A lone arginine, at the start of a helix just past a glycine-valine-glycine loop, marks this site on an excisionase family DNA-binding protein from Hyphomicrobiales. The binder is an antibody Fv. None of these designs has been made or assayed, so all structures and binding effects are predictions.

Target sequence: MIQPRETVDVAAAPVLLHPIPNAAKILGVGRSTLYSLLDEGKLRSVYIGRRRLVPDAELKAFLARLSA

Starting binder: VH: QVQLVQSGAEVKKPGSSVKVSCRASGGSLDYSLLSWVRQAPGQGLEWMGGIYLAIDFTHYAQKFQGRVTITADASTSTAYMELSSLRSEDTAVYYCARQQYYDDEEDEDREILRFYWGQGTLVTVSS VL: AIRMTQSPSSVSASVGDRVTITCRASQSIGIRLAWYQQKPGKAPKLLIYSANTLDSGVPSRFSGSGSGTDFTLTISSLQPEDFATYYCQQLYGANRTFGPGTKVDIK

Predicted structure:
């Protein structure tokens, strides 16, 4: 069992964890590209049960790394 | 389709700030990267920065870091670019442009890069 | 940030000529490249996205090719309405940098 890694912003949190289809739309890539990023460790995810989700903070960190 | 309508031309003094608006009509901005691009007279296109609206993430070109602020108001589908400490070399036409990388079609692996430009906003900085 | 260059900076050509414009990225950008046409006083007009896909309504005399770092825009038979400045833009990095432009003038 993989322990989920969670990021919570309790002060003002519209969406903290993004389903894979939504994360792909946000990054502007196809789902298979997103899964490749996850499999290669270039983008981190968490699990809640069987659901694989991308933390909002990870999407922001990923975009910041591309800028570097 | 989606139209981007920008605020009107402005004349500014050196040292002041300008805030240009960009409103989307006929669609939502929620899964778009919205960029600001400028063009000084007789010069090329210069990317200034952009905002990923769905996650409220902004990124600025290094040249403008510290002088530019890009924001958005999802309730009005309007983005804003504010440039501070204006100088004469900031005289330019400022464009907003919507970039959409993913079309919500049944082909989940398709990446579509669509571009829609606002009409441009002339900002003139003179004493 | 990813630097983009274009060649040539300008070209003088006649109607009917084949015009080739190149764009080079400082690192691989895959196919994440767009080409724009701009006429004085107008917003840029998208011609090609994803390196080789023509935007709707763009004449078939325009074509794009390339991937990685080297890209080409070709106008197979130049028309009077094609005299303009052409820009490439990389869309791989978060900085969406443009090339410096190529002006196509009537000879």
């Amino acid at each position: 069992m993989i322990q989920p890694r969670e990021t919570v912003d309790v002060a003002a949190a519209p969406v903290l964890l993004h389903p894979i289809p939504n994360a792909a739309k946000i990054l502007g890539v196809g789902r298979s590209t997103l899964y490749s990023l996850l499999d290669e460790g270039k983008l981190r995810s968490v699990y809640i049960g069987r659901r694989r989700l991308v933390p909002d903070a990870e999407l922001k960190a990923f975009l910041a790394r591309l800028s570097a | 389709q989606v139209q981007l309508v920008q605020s009107g031309a402005e004349v500014k003094k050196p040292g002041s700030s300008v805030k240009v608006s960009c409103r989307a009509s006929g669609g939502s901005l929620d899964y778009s990267l919205l960029s600001w691009v400028r063009q000084a007279p007789g010069q090329g296109l210069e990317w200034m920065g952009g905002i990923y609206l769905a996650i409220d993430f902004t990124h600025y070109a290094q040249k403008f870091q510290g002088r530019v602020t890009i924001t958005a108001d999802a309730s009005t589908s309007t983005a804003y670019m504010e440039l501070s400490s204006l100088r004469s070399e900031d005289t330019a036409v400022y464009y907003c442009a919507r970039q959409q990388y993913y079309d919500d079609e049944e082909d989940e692996d398709r990446e579509i890069l669509r571009f829609y430009w606002g009409q441009g906003t002339l900002v003139t900085v003179s004493s | 940030a990813i630097r983009m260059t274009q060649s040539p900076s300008s070209v003088s050509a006649s109607v009917g000529d084949r015009v080739t414009i190149t764009c080079r990225a400082s690192q691989s950008i895959g196919i994440r490249l767009a080409w724009y046409q701009q006429k004085p006083g107008k917003a840029p007009k998208l011609l090609i996205y994803s390196a080789n896909t023509l935007d709707s309504g763009v004449p078939s005399r325009f074509s794009g090719s390339g991937s990685g770092t080297d890209f080409t825009l070709t106008i197979s038979s130049l028309q009077p309405e094609d005299f303009a400045t052409y820009y490439c833009q990389q869309l791989y990095g978060a900085n969406r940098t443009f090339g410096p432009g190529t002006k196509v003038d009537i000879k």

Binder residues carry H: for the heavy chain or L: for the light, and target residues have no prefix. Numbering runs sequentially along each chain. The starting binder is the first working design.

What happens on changing H:tyrosine 52 to phenylalanine and H:phenylalanine 57 to proline? In CDR-H2, the tyrosine rests on Leu63, and the phenylalanine on Lys60, Leu63 and Ala64. The pair is predicted to weaken binding greatly and is set aside. No reliable pose emerges. Proline may distort the loop while removing a broad ring, but the lost tyrosine hydroxyl could also matter.

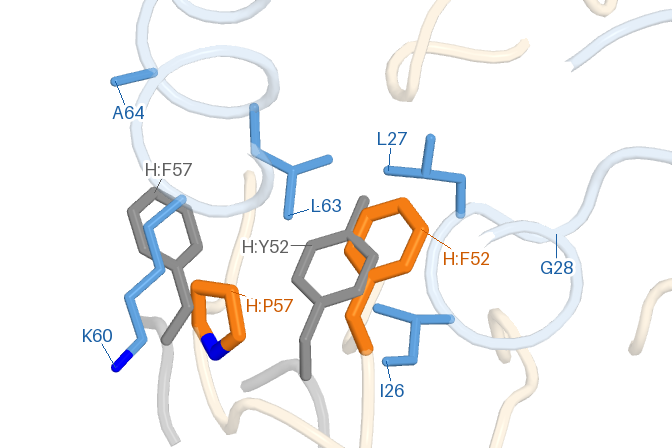
H:Tyr52 to Phe and H:Phe57 to Pro near Lys60, Leu63 and Ala64, with old side chains gray, new ones orange and target residues blue. Here and below, any dashes link polar atoms that lie close in one sampled model; the text counts only contacts that most of the models share.

What about L:arginine 32 to glutamate, at a CDR-L1 position that only grazes Val29? This replacement is expected to enhance affinity greatly and enters the working design. Glutamate packs against Val29 and Thr33 and hydrogen-bonds to Thr33 and the Gly30 backbone. A carboxylate probably suits this spot because the start of a helix offers hydrogen-bond donors and a partial positive charge.

The pose also shifts. H:Tyr52 reaches Leu27, H:Gln99 bonds to the Gly28 backbone, and H:Asp103 pairs with Lys25. H:Ile55 loses its backbone hydrogen bond to Lys60, and H:Glu108 its salt bridge to Arg31.

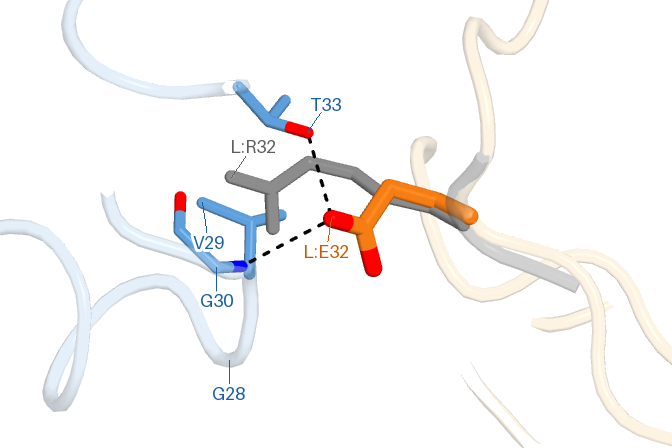
L:Arg32 to Glu beside Val29, Gly30 and Thr33, with the old binder laid onto the new pose.

How does L:glycine 30 to histidine fare, where the glycine has no steady contact? Predicted binding stays about the same, so glycine remains. Histidine touches Thr33 and L:Tyr92 reaches Leu66, but these additions apparently count for little.

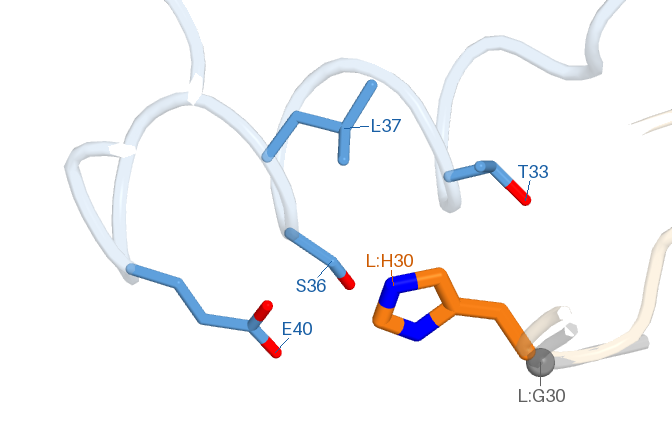
L:Gly30 to His near Thr33, Ser36, Leu37 and Glu40.

What follows from H:aspartate 109 to serine, given this CDR-H3 residue's backbone hydrogen bond to Arg31? Expected affinity is essentially unchanged, and the replacement is not kept. Serine only brushes Arg31, suggesting that the bond is dispensable while other acidic residues hold the arginine.

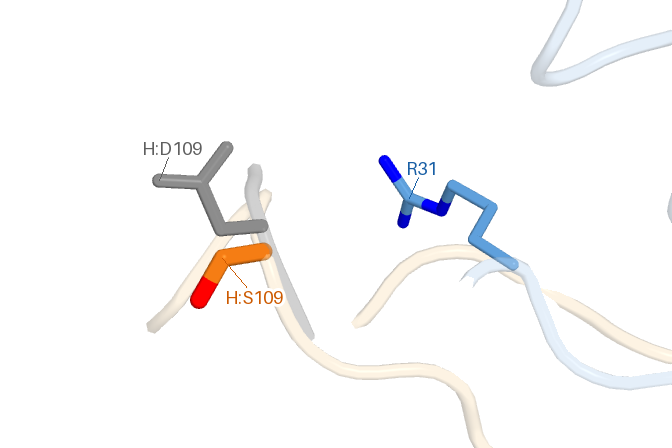
H:Asp109 to Ser beside Arg31.

Suppose a trial combines H:aspartate 103 to leucine with L:glutamate 32 to aspartate? The former bridges Lys25 and Arg31, while the latter holds Val29, Gly30 and Thr33. Together they are expected to reduce affinity sharply, and both are dropped. The complex has no dependable pose. Leucine cannot form salt bridges and aspartate may be too short to reach, but their shares cannot be separated.

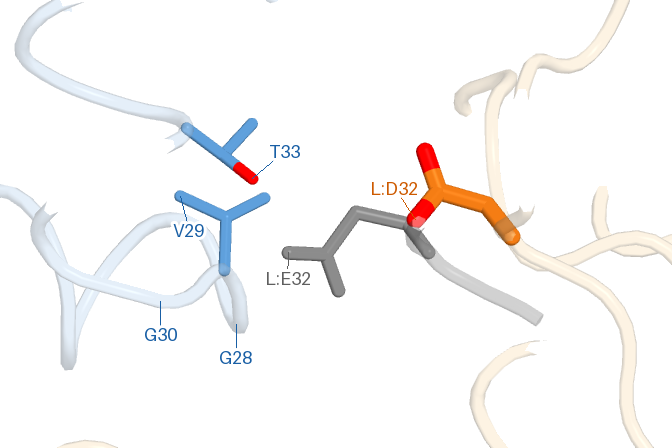
L:Glu32 to Asp near Val29, Gly30 and Thr33.

What comes of L:glycine 93 to arginine with L:arginine 96 to glutamine? In CDR-L3, the glycine skims Leu66 and the arginine hydrogen-bonds to the Leu27 backbone. This trial is predicted to weaken binding severely, so the working design stands. No trustworthy pose is found. Glutamine may miss the backbone carbonyl, or the new arginine may sit poorly beside hydrophobic Leu66.

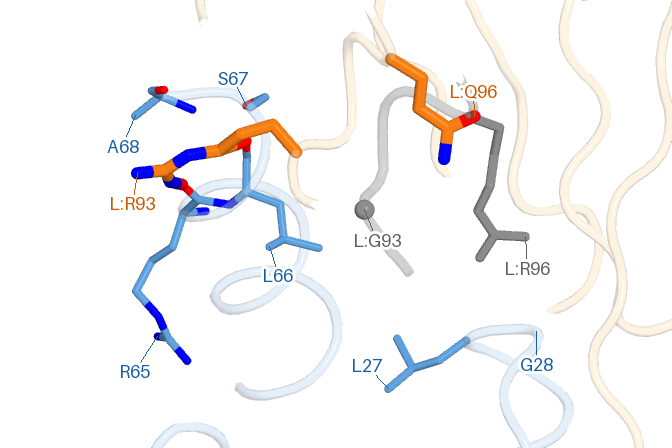
L:Gly93 to Arg and L:Arg96 to Gln near Leu27, Gly28 and Leu66.

How about H:arginine 110 to tyrosine with L:tyrosine 92 to asparagine? The arginine hardly meets Arg31, whereas the tyrosine lies against Thr33 and Leu37. The combination is expected to reduce affinity and is discarded. H:Tyr110 stays marginal, and L:Asn92 only grazes Thr33 and Leu66. H:Tyr101 gains Gly30 and L:Arg96 bonds to the Gly28 backbone, yet these may not repay the lost ring packing. Neither replacement is tested alone.

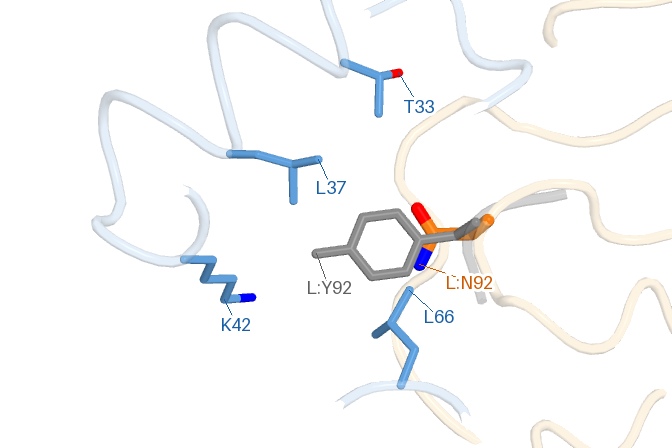
L:Tyr92 to Asn near Thr33, Leu37 and Leu66.

What does H:tyrosine 31 to leucine do? This CDR-H1 ring hydrogen-bonds to Asn22 and packs on Asn22, Lys25 and Ile26. Binding is predicted to hold about level, and tyrosine stays. Leucine touches only Ile26, so the other contacts seem to contribute little.

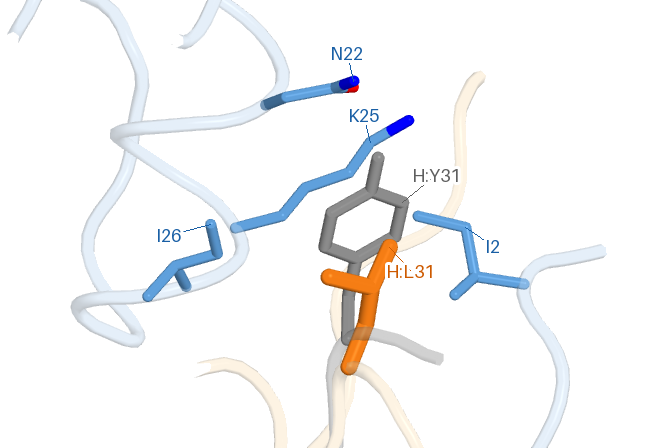
H:Tyr31 to Leu near Asn22, Lys25 and Ile26.

And H:tyrosine 31 to histidine with H:aspartate 109 to glutamate? The tyrosine covers Asn22, Lys25 and Ile26, and the aspartate has its backbone bond to Arg31. Little change in affinity is expected, and neither is adopted. Histidine retains Lys25 and Ile26, while glutamate preserves the bond. Both positions appear tolerant, in line with the leucine and serine trials.

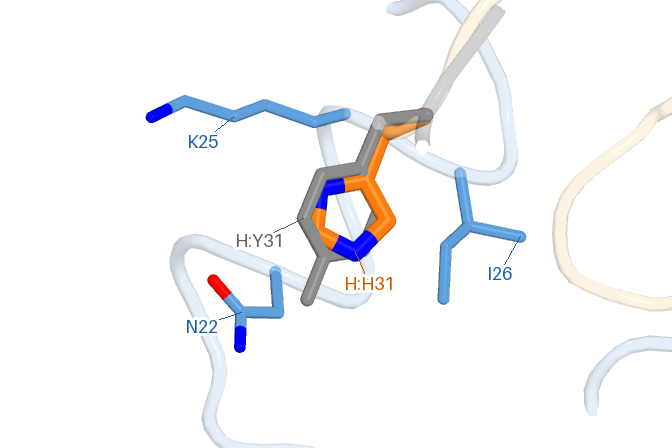
H:Tyr31 to His near Asn22, Lys25 and Ile26.

What is the effect of L:tyrosine 92 to phenylalanine, where the ring meets Thr33 and Leu37? Predicted binding is much as before, and tyrosine is retained. Phenylalanine makes the same contacts, suggesting that the ring does the packing without help from the hydroxyl.

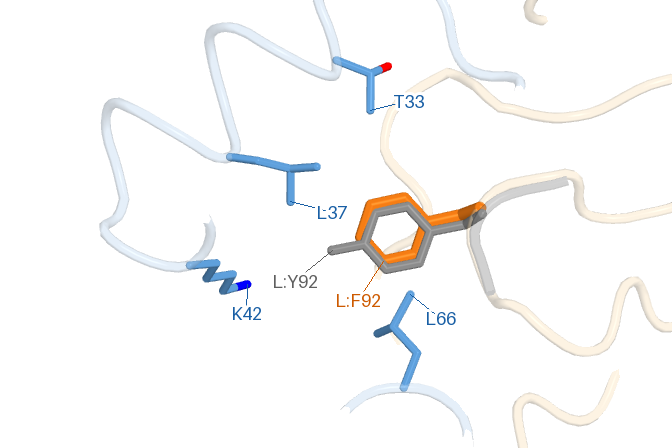
L:Tyr92 to Phe beside Thr33 and Leu37.

What results from H:glutamate 111 to alanine? The glutamate packs on Gly30 and Arg31, and holds Arg31 through both a salt bridge and a hydrogen bond to its backbone. The replacement is predicted to weaken binding and is left out. Alanine makes no steady contact, and H:Asp109 loses its bond to Arg31, although L:Ala94 gains Leu63. The carboxylate probably anchors this part of CDR-H3.

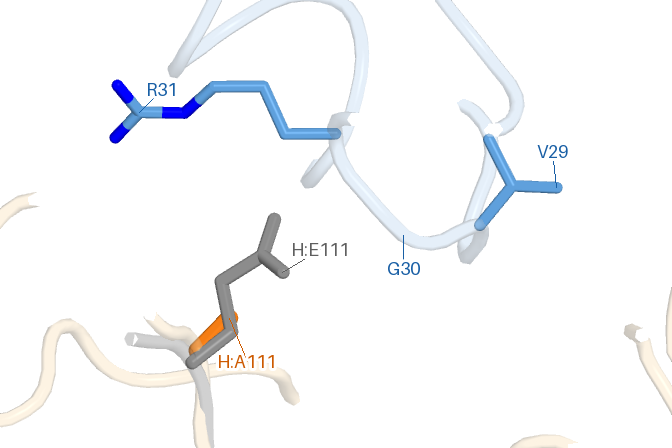
H:Glu111 to Ala near Val29, Gly30 and Arg31.

How does the design respond to H:tyrosine 102 to glutamate with L:glycine 93 to leucine? The tyrosine has no steady contact, and the glycine only skims Leu66. The pair is predicted to strengthen binding, and both join the working design. Leucine packs on Leu66, L:Arg96 adds a bond to the Gly28 backbone, and H:Glu102 makes no lasting contact. Hydrophobic packing is a plausible cause, but added negative charge near a basic site could also help.

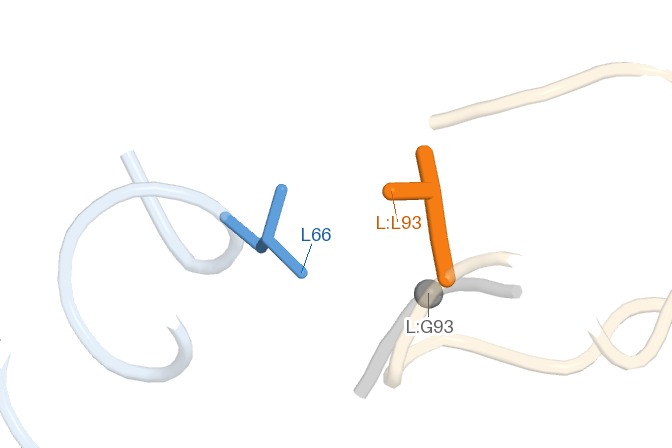
L:Gly93 to Leu beside Leu66.

Where does H:tyrosine 101 to phenylalanine lead, with the ring lying over Gly28 and Val29? Expected affinity hardly moves, so tyrosine remains. Phenylalanine covers the same residues, though H:Gln99 loses its bond to the Gly28 backbone. Neither that bond nor the hydroxyl seems essential.

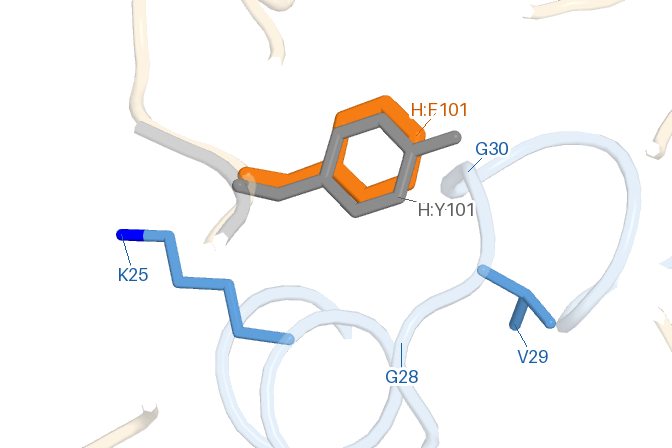
H:Tyr101 to Phe near Gly28 and Val29.

What of H:isoleucine 55 to valine, where the side chain touches Ile26 and Lys60? Binding is predicted to be similar, and isoleucine is kept. Valine reaches both partners, while H:Phe57 loses Lys60. The smaller branched side chain apparently suffices.

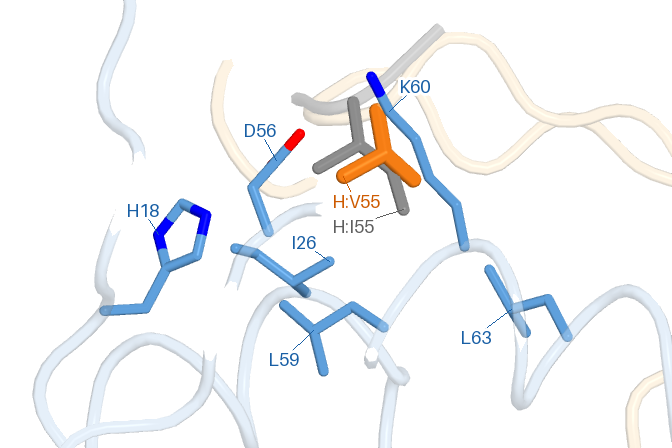
H:Ile55 to Val near Ile26 and Lys60.

What happens with L:glutamate 32 to glutamine? The glutamate packs on Val29 and Thr33 and hydrogen-bonds to Thr33 and the Gly30 backbone. This replacement is expected to reduce affinity greatly and is not adopted. Glutamine keeps Thr33 but loses Val29 and Gly30. Since the two side chains are nearly the same size, the negative charge and its two acceptor oxygens are probably what this helix start favors.

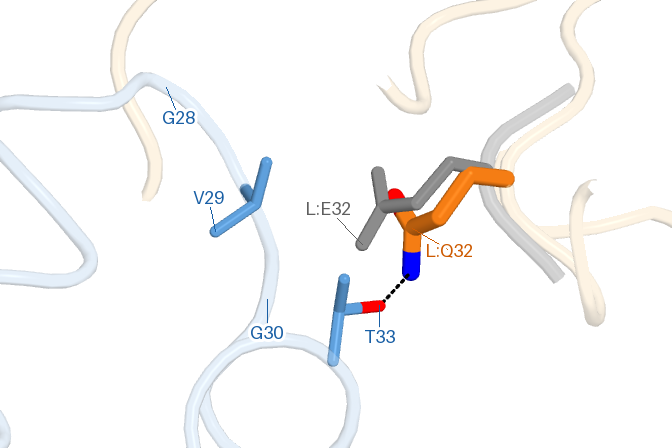
L:Glu32 to Gln near Val29, Gly30 and Thr33.

The best design overall carries L:Glu32, H:Glu102 and L:Leu93. It is predicted to bind far more strongly than the starting binder, with moderate confidence in the modelled interface.

Final binder: VH: QVQLVQSGAEVKKPGSSVKVSCRASGGSLDYSLLSWVRQAPGQGLEWMGGIYLAIDFTHYAQKFQGRVTITADASTSTAYMELSSLRSEDTAVYYCARQQYEDDEEDEDREILRFYWGQGTLVTVSS VL: AIRMTQSPSSVSASVGDRVTITCRASQSIGIELAWYQQKPGKAPKLLIYSANTLDSGVPSRFSGSGSGTDFTLTISSLQPEDFATYYCQQLYLANRTFGPGTKVDIK

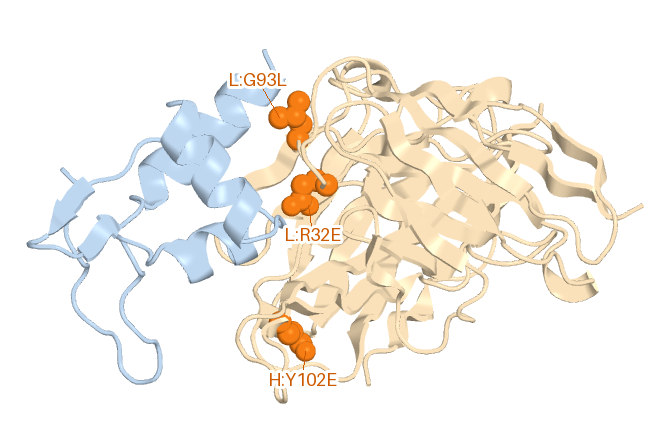
The whole final complex, with the target pale blue, the binder pale orange and side chains that differ from the start as orange spheres.

The predictions favor acidic side chains around the target's Gly30 to Thr33 stretch. The clearest preferences are glutamate at L:32, facing Gly30 and Thr33, and at H:111, holding Arg31. Evidence from paired replacements also supports keeping H:Asp103 by Lys25 and Arg31, L:Arg96 at the Leu27 and Gly28 backbone, and H:Tyr52 and H:Phe57 over Leu63. It likewise points to an aromatic ring at L:92 against Leu37 and leucine at L:93 against Leu66.

There appears to be latitude at H:31, H:109 and L:30, and for conservative replacements at H:55 and H:101. The predictions argue against arginine or glutamine at L:32 and alanine at H:111. Less certainly, they caution against aspartate at L:32, proline at H:57 and a small polar residue at L:92.